Scientist: The target is an exonuclease domain-containing protein from Anopheles christyi.

Target sequence: MSQMSVQNLVWIDLEMTGLDVDEDRILEMACIITDSQLNIIAKGPNIIINEPDTVLDRMDSWCKDHHGKSGLIAAVKKSTYSLEQAEKDVLDFVKKYCPQRSCPMA

Starting minibinder: QLSAARRVSIIPPIYYDDDDDDDYVYDVTVIVEVGDDVYYVVLEYDDNDGDLVVIEEEGVSPSEEEQLKNVAKMVLSLFPQ

In silico complex, binder last:
């Protein structure tokens, strides 16, 4: 399959509450697969991840304002997805186009 | 300073196939967007050590470089190597 070559690229896109991997959380995870010329081969899931109000309330004012205006905070509160479920769905998608160890991470 | 990661995009090296005798070494680019501003670090992954080393950066402090390195490690850990 042409999508199994080392030329396919995986792109992971995250929206986060901050950059501290120990204190901050991922709110949205998206994935796409491109070929080596950056043509999109497949668009993977775009998953909004539920986090409690205590996590959302700790964001700084810039983050609260920006994510509020985009509608992300409302979507996070409504979501039923956990990070673990999002990771599984993204991994399952990536495996369809990039068998283990056949694509570099984007 | 970077208050929140808006978008983390990981871009592998242009050439994955290494014709040299060297071990696989490839770059991971972490791009952070804050509003309309874009910042990045380029990290080199050394297959022998399993370590990420910052080799290029734009607009980030040393502590921010470390944060972006840790985000890259987190993302890479989601997928089996």
């Amino acid at each position: 399959m042409s999508q199994m070559s080392v030329q396919n690229l995986v792109w992971i896109d995250l929206e986060m509450t901050g950059l501290d991997v120990d204190e901050d959380r991922i709110l949205e995870m998206a994935c796409i697969i491109t070929d080596s010329q950056l043509n999109i081969i497949a668009k993977g899931p775009n998953i909004i991840i539920n986090e409690p109000d205590t996590v959302l309330d700790r964001m700084d004012s810039w983050c609260k304002d920006h994510h509020g205006k985009s509608g992300l905070i409302a979507a996070v509160k409504k979501s039923t997805y956990s990070l673990e479920q999002a990771e599984k769905d993204v991994l399952d998608f990536v495996k369809k186009y990039c068998p283990q160890r056949s694509c570099p991470m984007a | 300073q970077l208050s929140a990661a808006r978008r983390v995009s990981i871009i592998p090296p242009i050439y994955y196939d290494d014709d040299d005798d060297d071990d696989y070494v490839y770059d991971v680019t972490v791009i952070v967007e804050v509003g309309d501003d874009v910042y990045y670090v380029v990290l080199e992954y050394d297959d022998n050590d399993g370590d990420l080393v910052v080799i290029e950066e734009e607009g980030v402090s040393p502590s921010e470089e470390e944060q972006l390195k840790n985000v890259a490690k987190m993302v890479l850990s989601l997928f089996p190597q």

Colleague: All structures and binding outcomes here are computed predictions, not laboratory measurements.

Scientist: The first trial makes S9G, N70T and M74I in the binder. S9, on its first strand, grazes target W11 and I12. On its helix, N70 and M74 meet target V21, and M74 also target I26. Does this undermine binding?

Colleague: Yes, severely, by prediction. No reliable pose emerges, so contacts cannot explain it. Glycine may loosen the strand, and the beta-branched replacements may strain the helix. The starting design remains the parent.

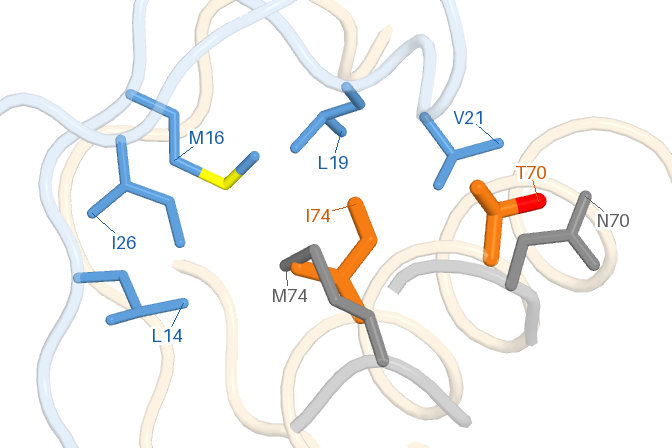
Binder M74I and N70T near target V21 and I26, with old side chains gray, new ones orange and target residues blue. Each close-up shows one of several predicted models, with close polar atoms joined by dashes; only those that persist from model to model count as bonds in the text.

Scientist: Binder R7 forms a salt bridge with target D13, I10 brushes target W11, and loop residue F79 lies against target L91 and V94. Would an R7Y, I10V, F79I variant bind less well than the parent?

Colleague: No, it is predicted to bind about as well, so the parent stays. Y7 meets target M16 and bonds to target L14 backbone to backbone, V10 meets target W11, and I79 target V94 and M105. These may offset the lost salt bridge.

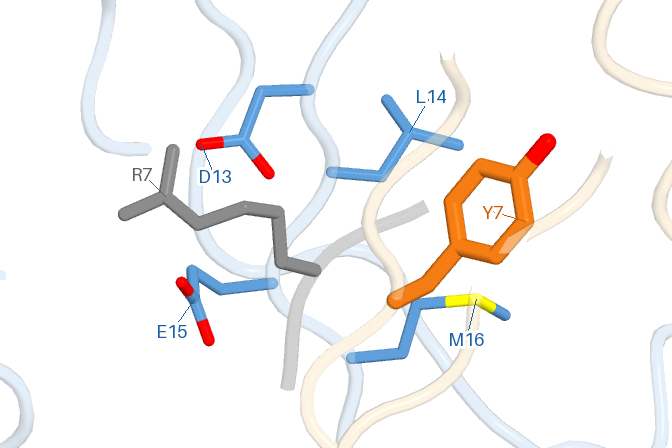
Binder R7Y beside target D13, L14 and M16.

Scientist: Are I10M and Q81K a gain or a loss? Binder I10 skims target V10 through I12, and terminal Q81 hardly reaches target Q100 and M105.

Colleague: Seemingly a wash in the model, and neither is kept. M10 still touches only lightly. K81 makes a backbone hydrogen bond to target Q100, but repulsion from target R101 may cancel the benefit.

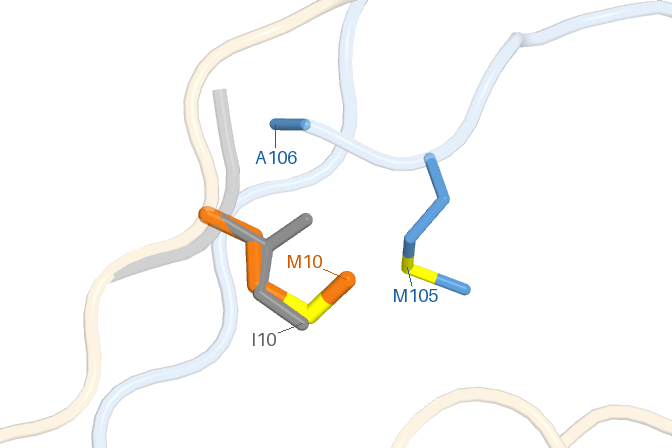
Binder I10M near target M105 and A106.

Scientist: Binder loop residue L2 rests on target L19, A5 grazes it, and R7 pairs with target D13. Would binding be better or worse after L2I, A5S and R7T?

Colleague: Neither, it is predicted to be similar, and the parent stands. I2 loses steady contact, while S5 and T7 form backbone hydrogen bonds with target M16 and L14 respectively. Strand pairing plausibly compensates for lost side-chain contacts.

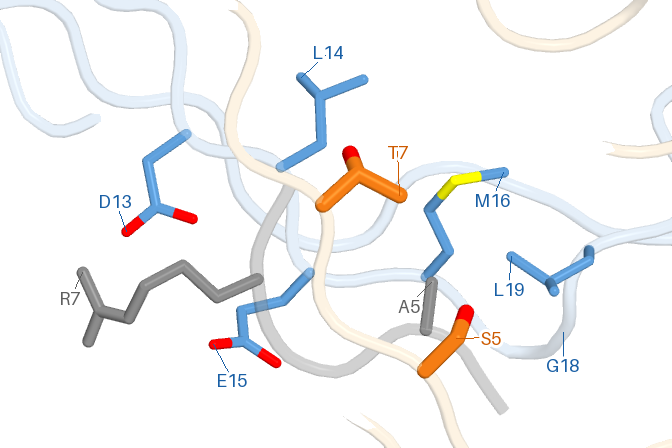
Binder A5S and R7T near target D13, L14, M16 and L19.

Scientist: Does A5S with L76N undermine the parent? Binder A5 skims target E15, M16 and L19, while helix residue L76 has no lasting target contact.

Colleague: Yes, predicted binding falls sharply, with no dependable pose, and both are dropped. Since A5S is tolerated in the previous trial, suspicion falls on L76N, which may remove a leucine that supports the binder's own fold.

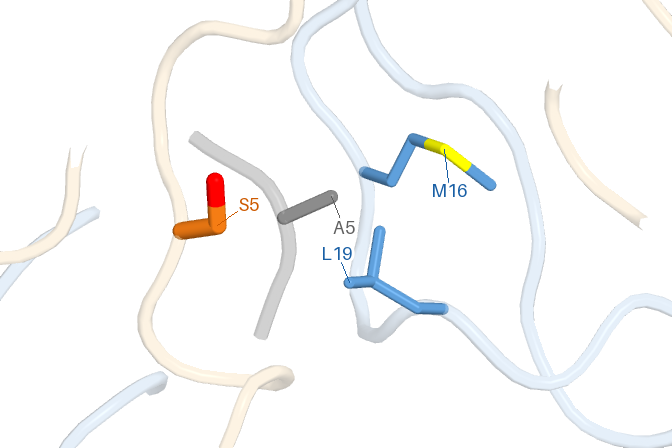
Binder A5S beside target M16 and L19.

Scientist: Binder strand residue I11 leans on target W11, and helix residue L78 on target E87. Would an I11K, L78E variant bind less well?

Colleague: Yes, far less well in the prediction, so it is discarded. There is no trustworthy pose to inspect, but both mutations replace hydrophobic contact residues with charges, and E78 could repel target E87.

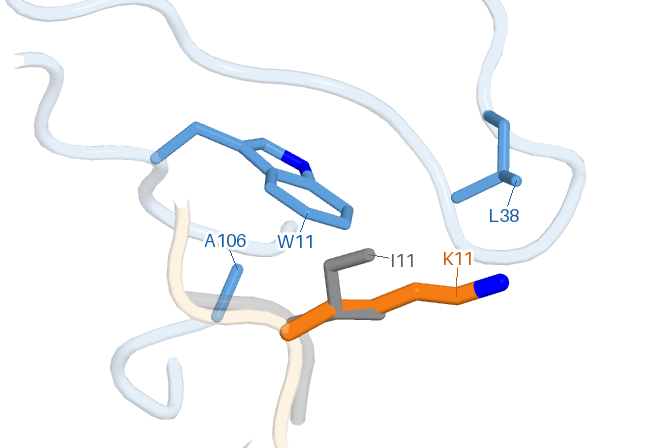
Binder I11K near target W11, L38 and A106.

Scientist: Are S9T, M74Y and F79L a gain or a loss? Binder S9 grazes target W11 and I12, M74 meets target V21 and I26, and F79 covers target L91 and V94.

Colleague: A predicted gain, and this becomes the parent. T9 lies against target W11 and hydrogen-bonds to target D13. Y74 keeps target I26 and adds packing and a hydrogen bond with target E87, while L79 retains target V94. Threonine and tyrosine each offer nonpolar surface plus a hydroxyl, which probably suits these mixed patches, though no mutation is isolated.

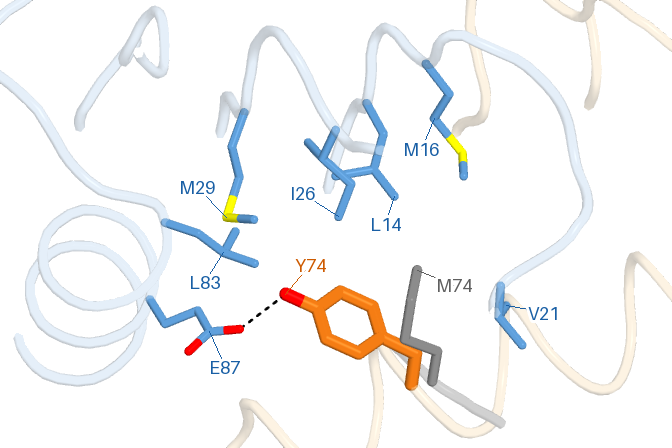
Binder M74Y among target V21, I26, M29 and E87.

Scientist: On the binder's first strand, P12 now touches target V10, and I14 only brushes target N8, V10 and their surroundings. Would binding be better or worse after P12V and I14L?

Colleague: Far better, by prediction, and both join the parent. V12 forms a backbone hydrogen bond with target V10. L14 forms one with target N8 and nestles against target N8, V10 and C98. Proline lacks an amide hydrogen, so replacing it may let the strands pair further, although the leucine could matter too. Binder A4 and R6 lose contact with target W62 and H66.

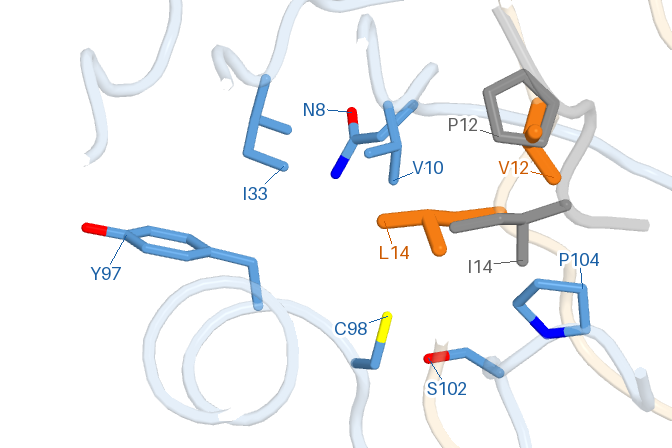
Binder P12V and I14L near target N8, V10 and C98.

Scientist: Do V8I, T9R and I10V undermine this new parent? Binder V8 and I10 pair with the backbone of target L14 and I12, and T9 contacts target W11 and D13.

Colleague: No, modelled binding keeps pace, and the parent stays. The pairing survives, I8 reaches target L19, and V10 loses isoleucine's packing against target L14. R9 trades the hydrogen bond to target D13 for a salt bridge, apparently an even exchange overall.

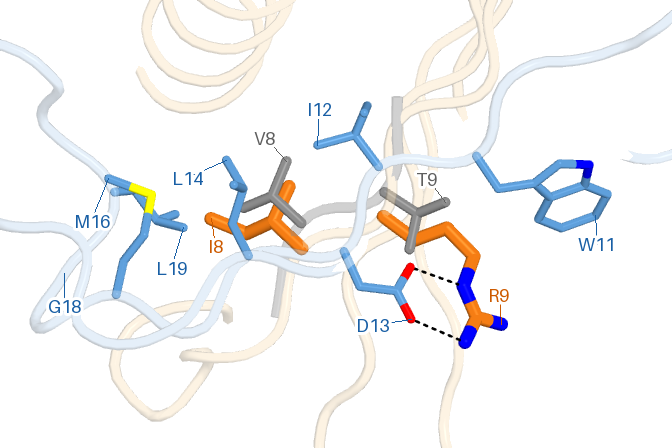
Binder V8I and T9R beside target W11, D13, L14 and L19.

Scientist: Binder strand residue Y15 touches target M4, and loop residue D17 has no steady partner. Would a Y15E, D17E variant bind less well?

Colleague: No, about as well in the model, and it is not adopted. E15 meets target Q7, and E17 grazes target M4. This edge of the interface seems undemanding.

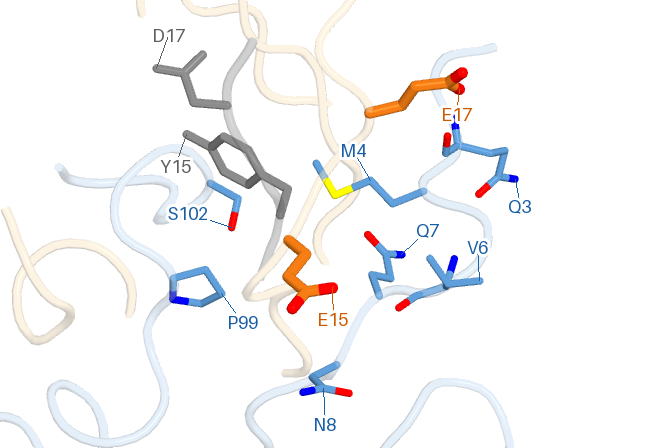
Binder Y15E and D17E near target M4 and Q7.

Scientist: Are D51E and L78M a gain or a loss? Binder D51, on the fourth strand, makes no stable target contact, while L78 sits against target M29 and E87.

Colleague: Seemingly neither, as computed, so the parent is unchanged. E51 stays unengaged, and M78 keeps both contacts and adds target I12. Methionine probably preserves the hydrophobic character this site favors.

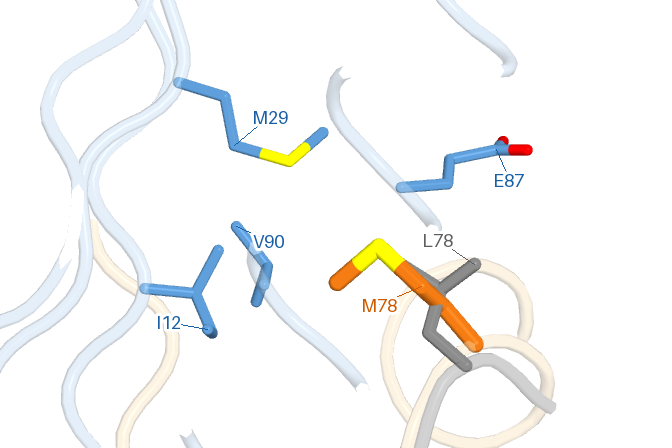
Binder L78M among target I12, M29 and E87.

Scientist: Binder R6 pairs with the backbone of target M16, P13 skims target N8 and L9, and Y74 contacts target I26, M29 and E87. Would binding be better or worse after R6L, P13Q and Y74N?

Colleague: Much worse, the prediction says, so none is kept. L6 keeps its pairing and adds target W62, C63, H66 and H67, and Q13 meets target L9. But N74 touches only target V21, and binder L14 loses its backbone bond to target N8. Losing the aromatic ring and fraying the strand pairing are both plausible causes.

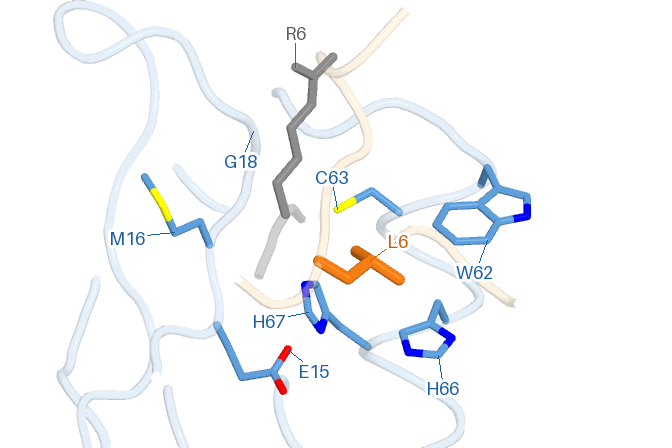
Binder R6L near target M16, W62, H66 and H67.

Scientist: Do Y16P and D17E undermine the parent? In this binder loop, Y16 rests on target Q7 and S102, and D17 lacks a steady contact.

Colleague: No, predicted binding holds level, and the parent remains. P16 just brushes target V6, and E17 target M4, suggesting that this tyrosine contributes little.

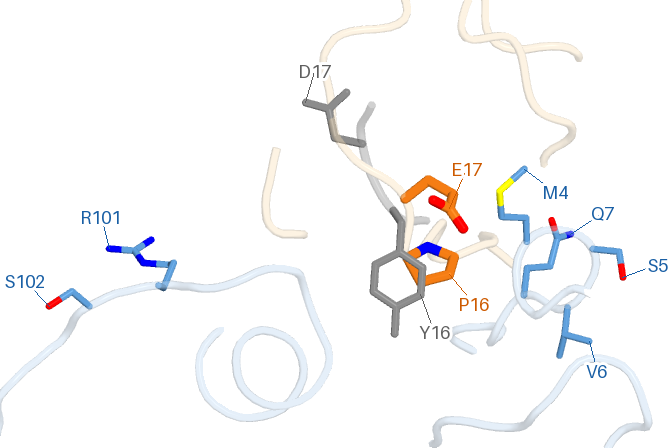
Binder Y16P and D17E near target M4, V6, Q7 and S102.

Scientist: Binder R6 pairs with target M16, Y15 touches target M4, and helix residue Q67 lies on target L19. Would an R6T, Y15E, Q67K variant bind less well?

Colleague: No, it is expected to bind comparably, and is set aside. T6 keeps the backbone bond and adds target W62, H66 and H67. E15 grazes target V6 and Q7, and K67 still covers target L19. Position 6 may matter mainly for its backbone.

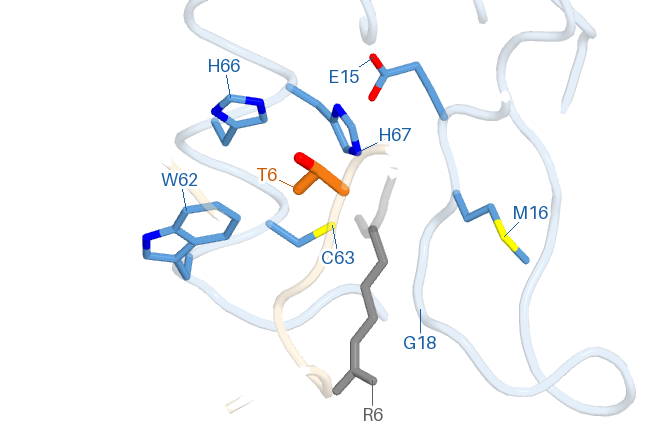
Binder R6T near target M16, W62, H66 and H67.

Scientist: Are L14F and L68F a gain or a loss? Binder L14 contacts target N8, V10 and C98, and helix residue L68 meets target L19.

Colleague: A predicted wash, so both leucines stay. F14 retains the backbone bond to target N8 and packing against target V10 and C98, while F68 still meets target L19. Both sites seem to accept extra bulk without rewarding it.

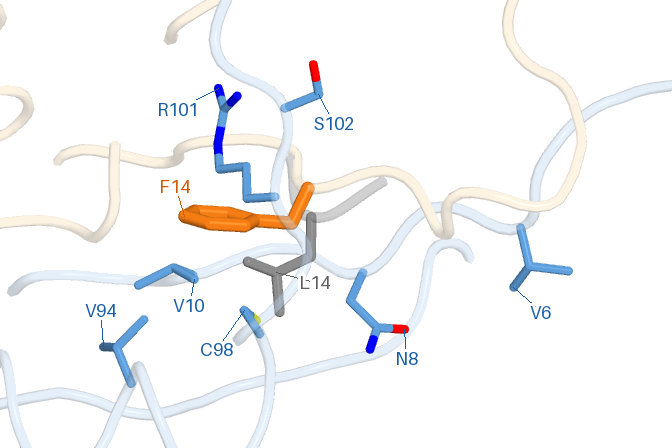
Binder L14F beside target N8, V10 and C98.

Scientist: Binder Y16 touches target Q7 and S102, and D17 is unengaged. Would binding be better or worse after Y16W and D17N?

Colleague: Neither, the prediction is similar, and they are not carried forward. W16 shifts to target P99 and N17 finds no steady partner, again suggesting a permissive loop.

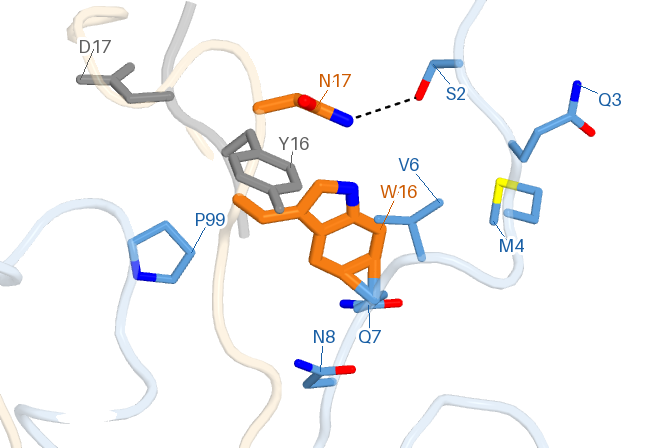
Binder Y16W and D17N near target Q7 and P99.

Scientist: Which design is best overall?

Colleague: The one carrying S9T, P12V, I14L, M74Y and F79L. Its interface is modelled with confidence, and it is predicted to bind far better than the start.

Final sequence: QLSAARRVTIIVPLYYDDDDDDDYVYDVTVIVEVGDDVYYVVLEYDDNDGDLVVIEEEGVSPSEEEQLKNVAKYVLSLLPQ

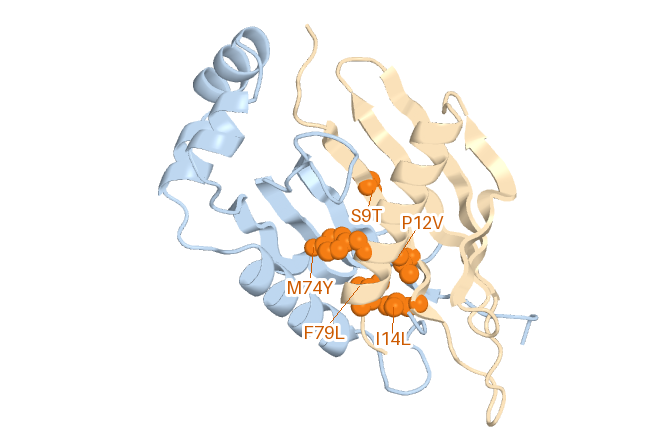
The whole final complex, with the target pale blue, the binder pale orange and side chains that differ from the start as orange spheres.

Scientist: What does this target want from a binder?

Colleague: The predictions favor a long paired strand, with binder positions 6, 8, 10, 12 and 14 bonding to the backbone of target M16, L14, I12, V10 and N8. They favor valine over proline at 12, leucine or phenylalanine at 14, a hydrophobic residue at 11, and a side chain at 9 that covers target W11 while bonding to target D13.

Beside the strand, they favor a helix covering target L19 and V21, with tyrosine at binder 74 reaching target E87, and hydrophobic residues at 78 and 79 against target M29 and V94. Binder positions 15 to 17 tolerate change without predicted gain.

They caution against glycine at binder 9, charges at 11 and 78, smaller side chains at 74 and a polar residue at 76, though each warning is inferred from mutations made in combination.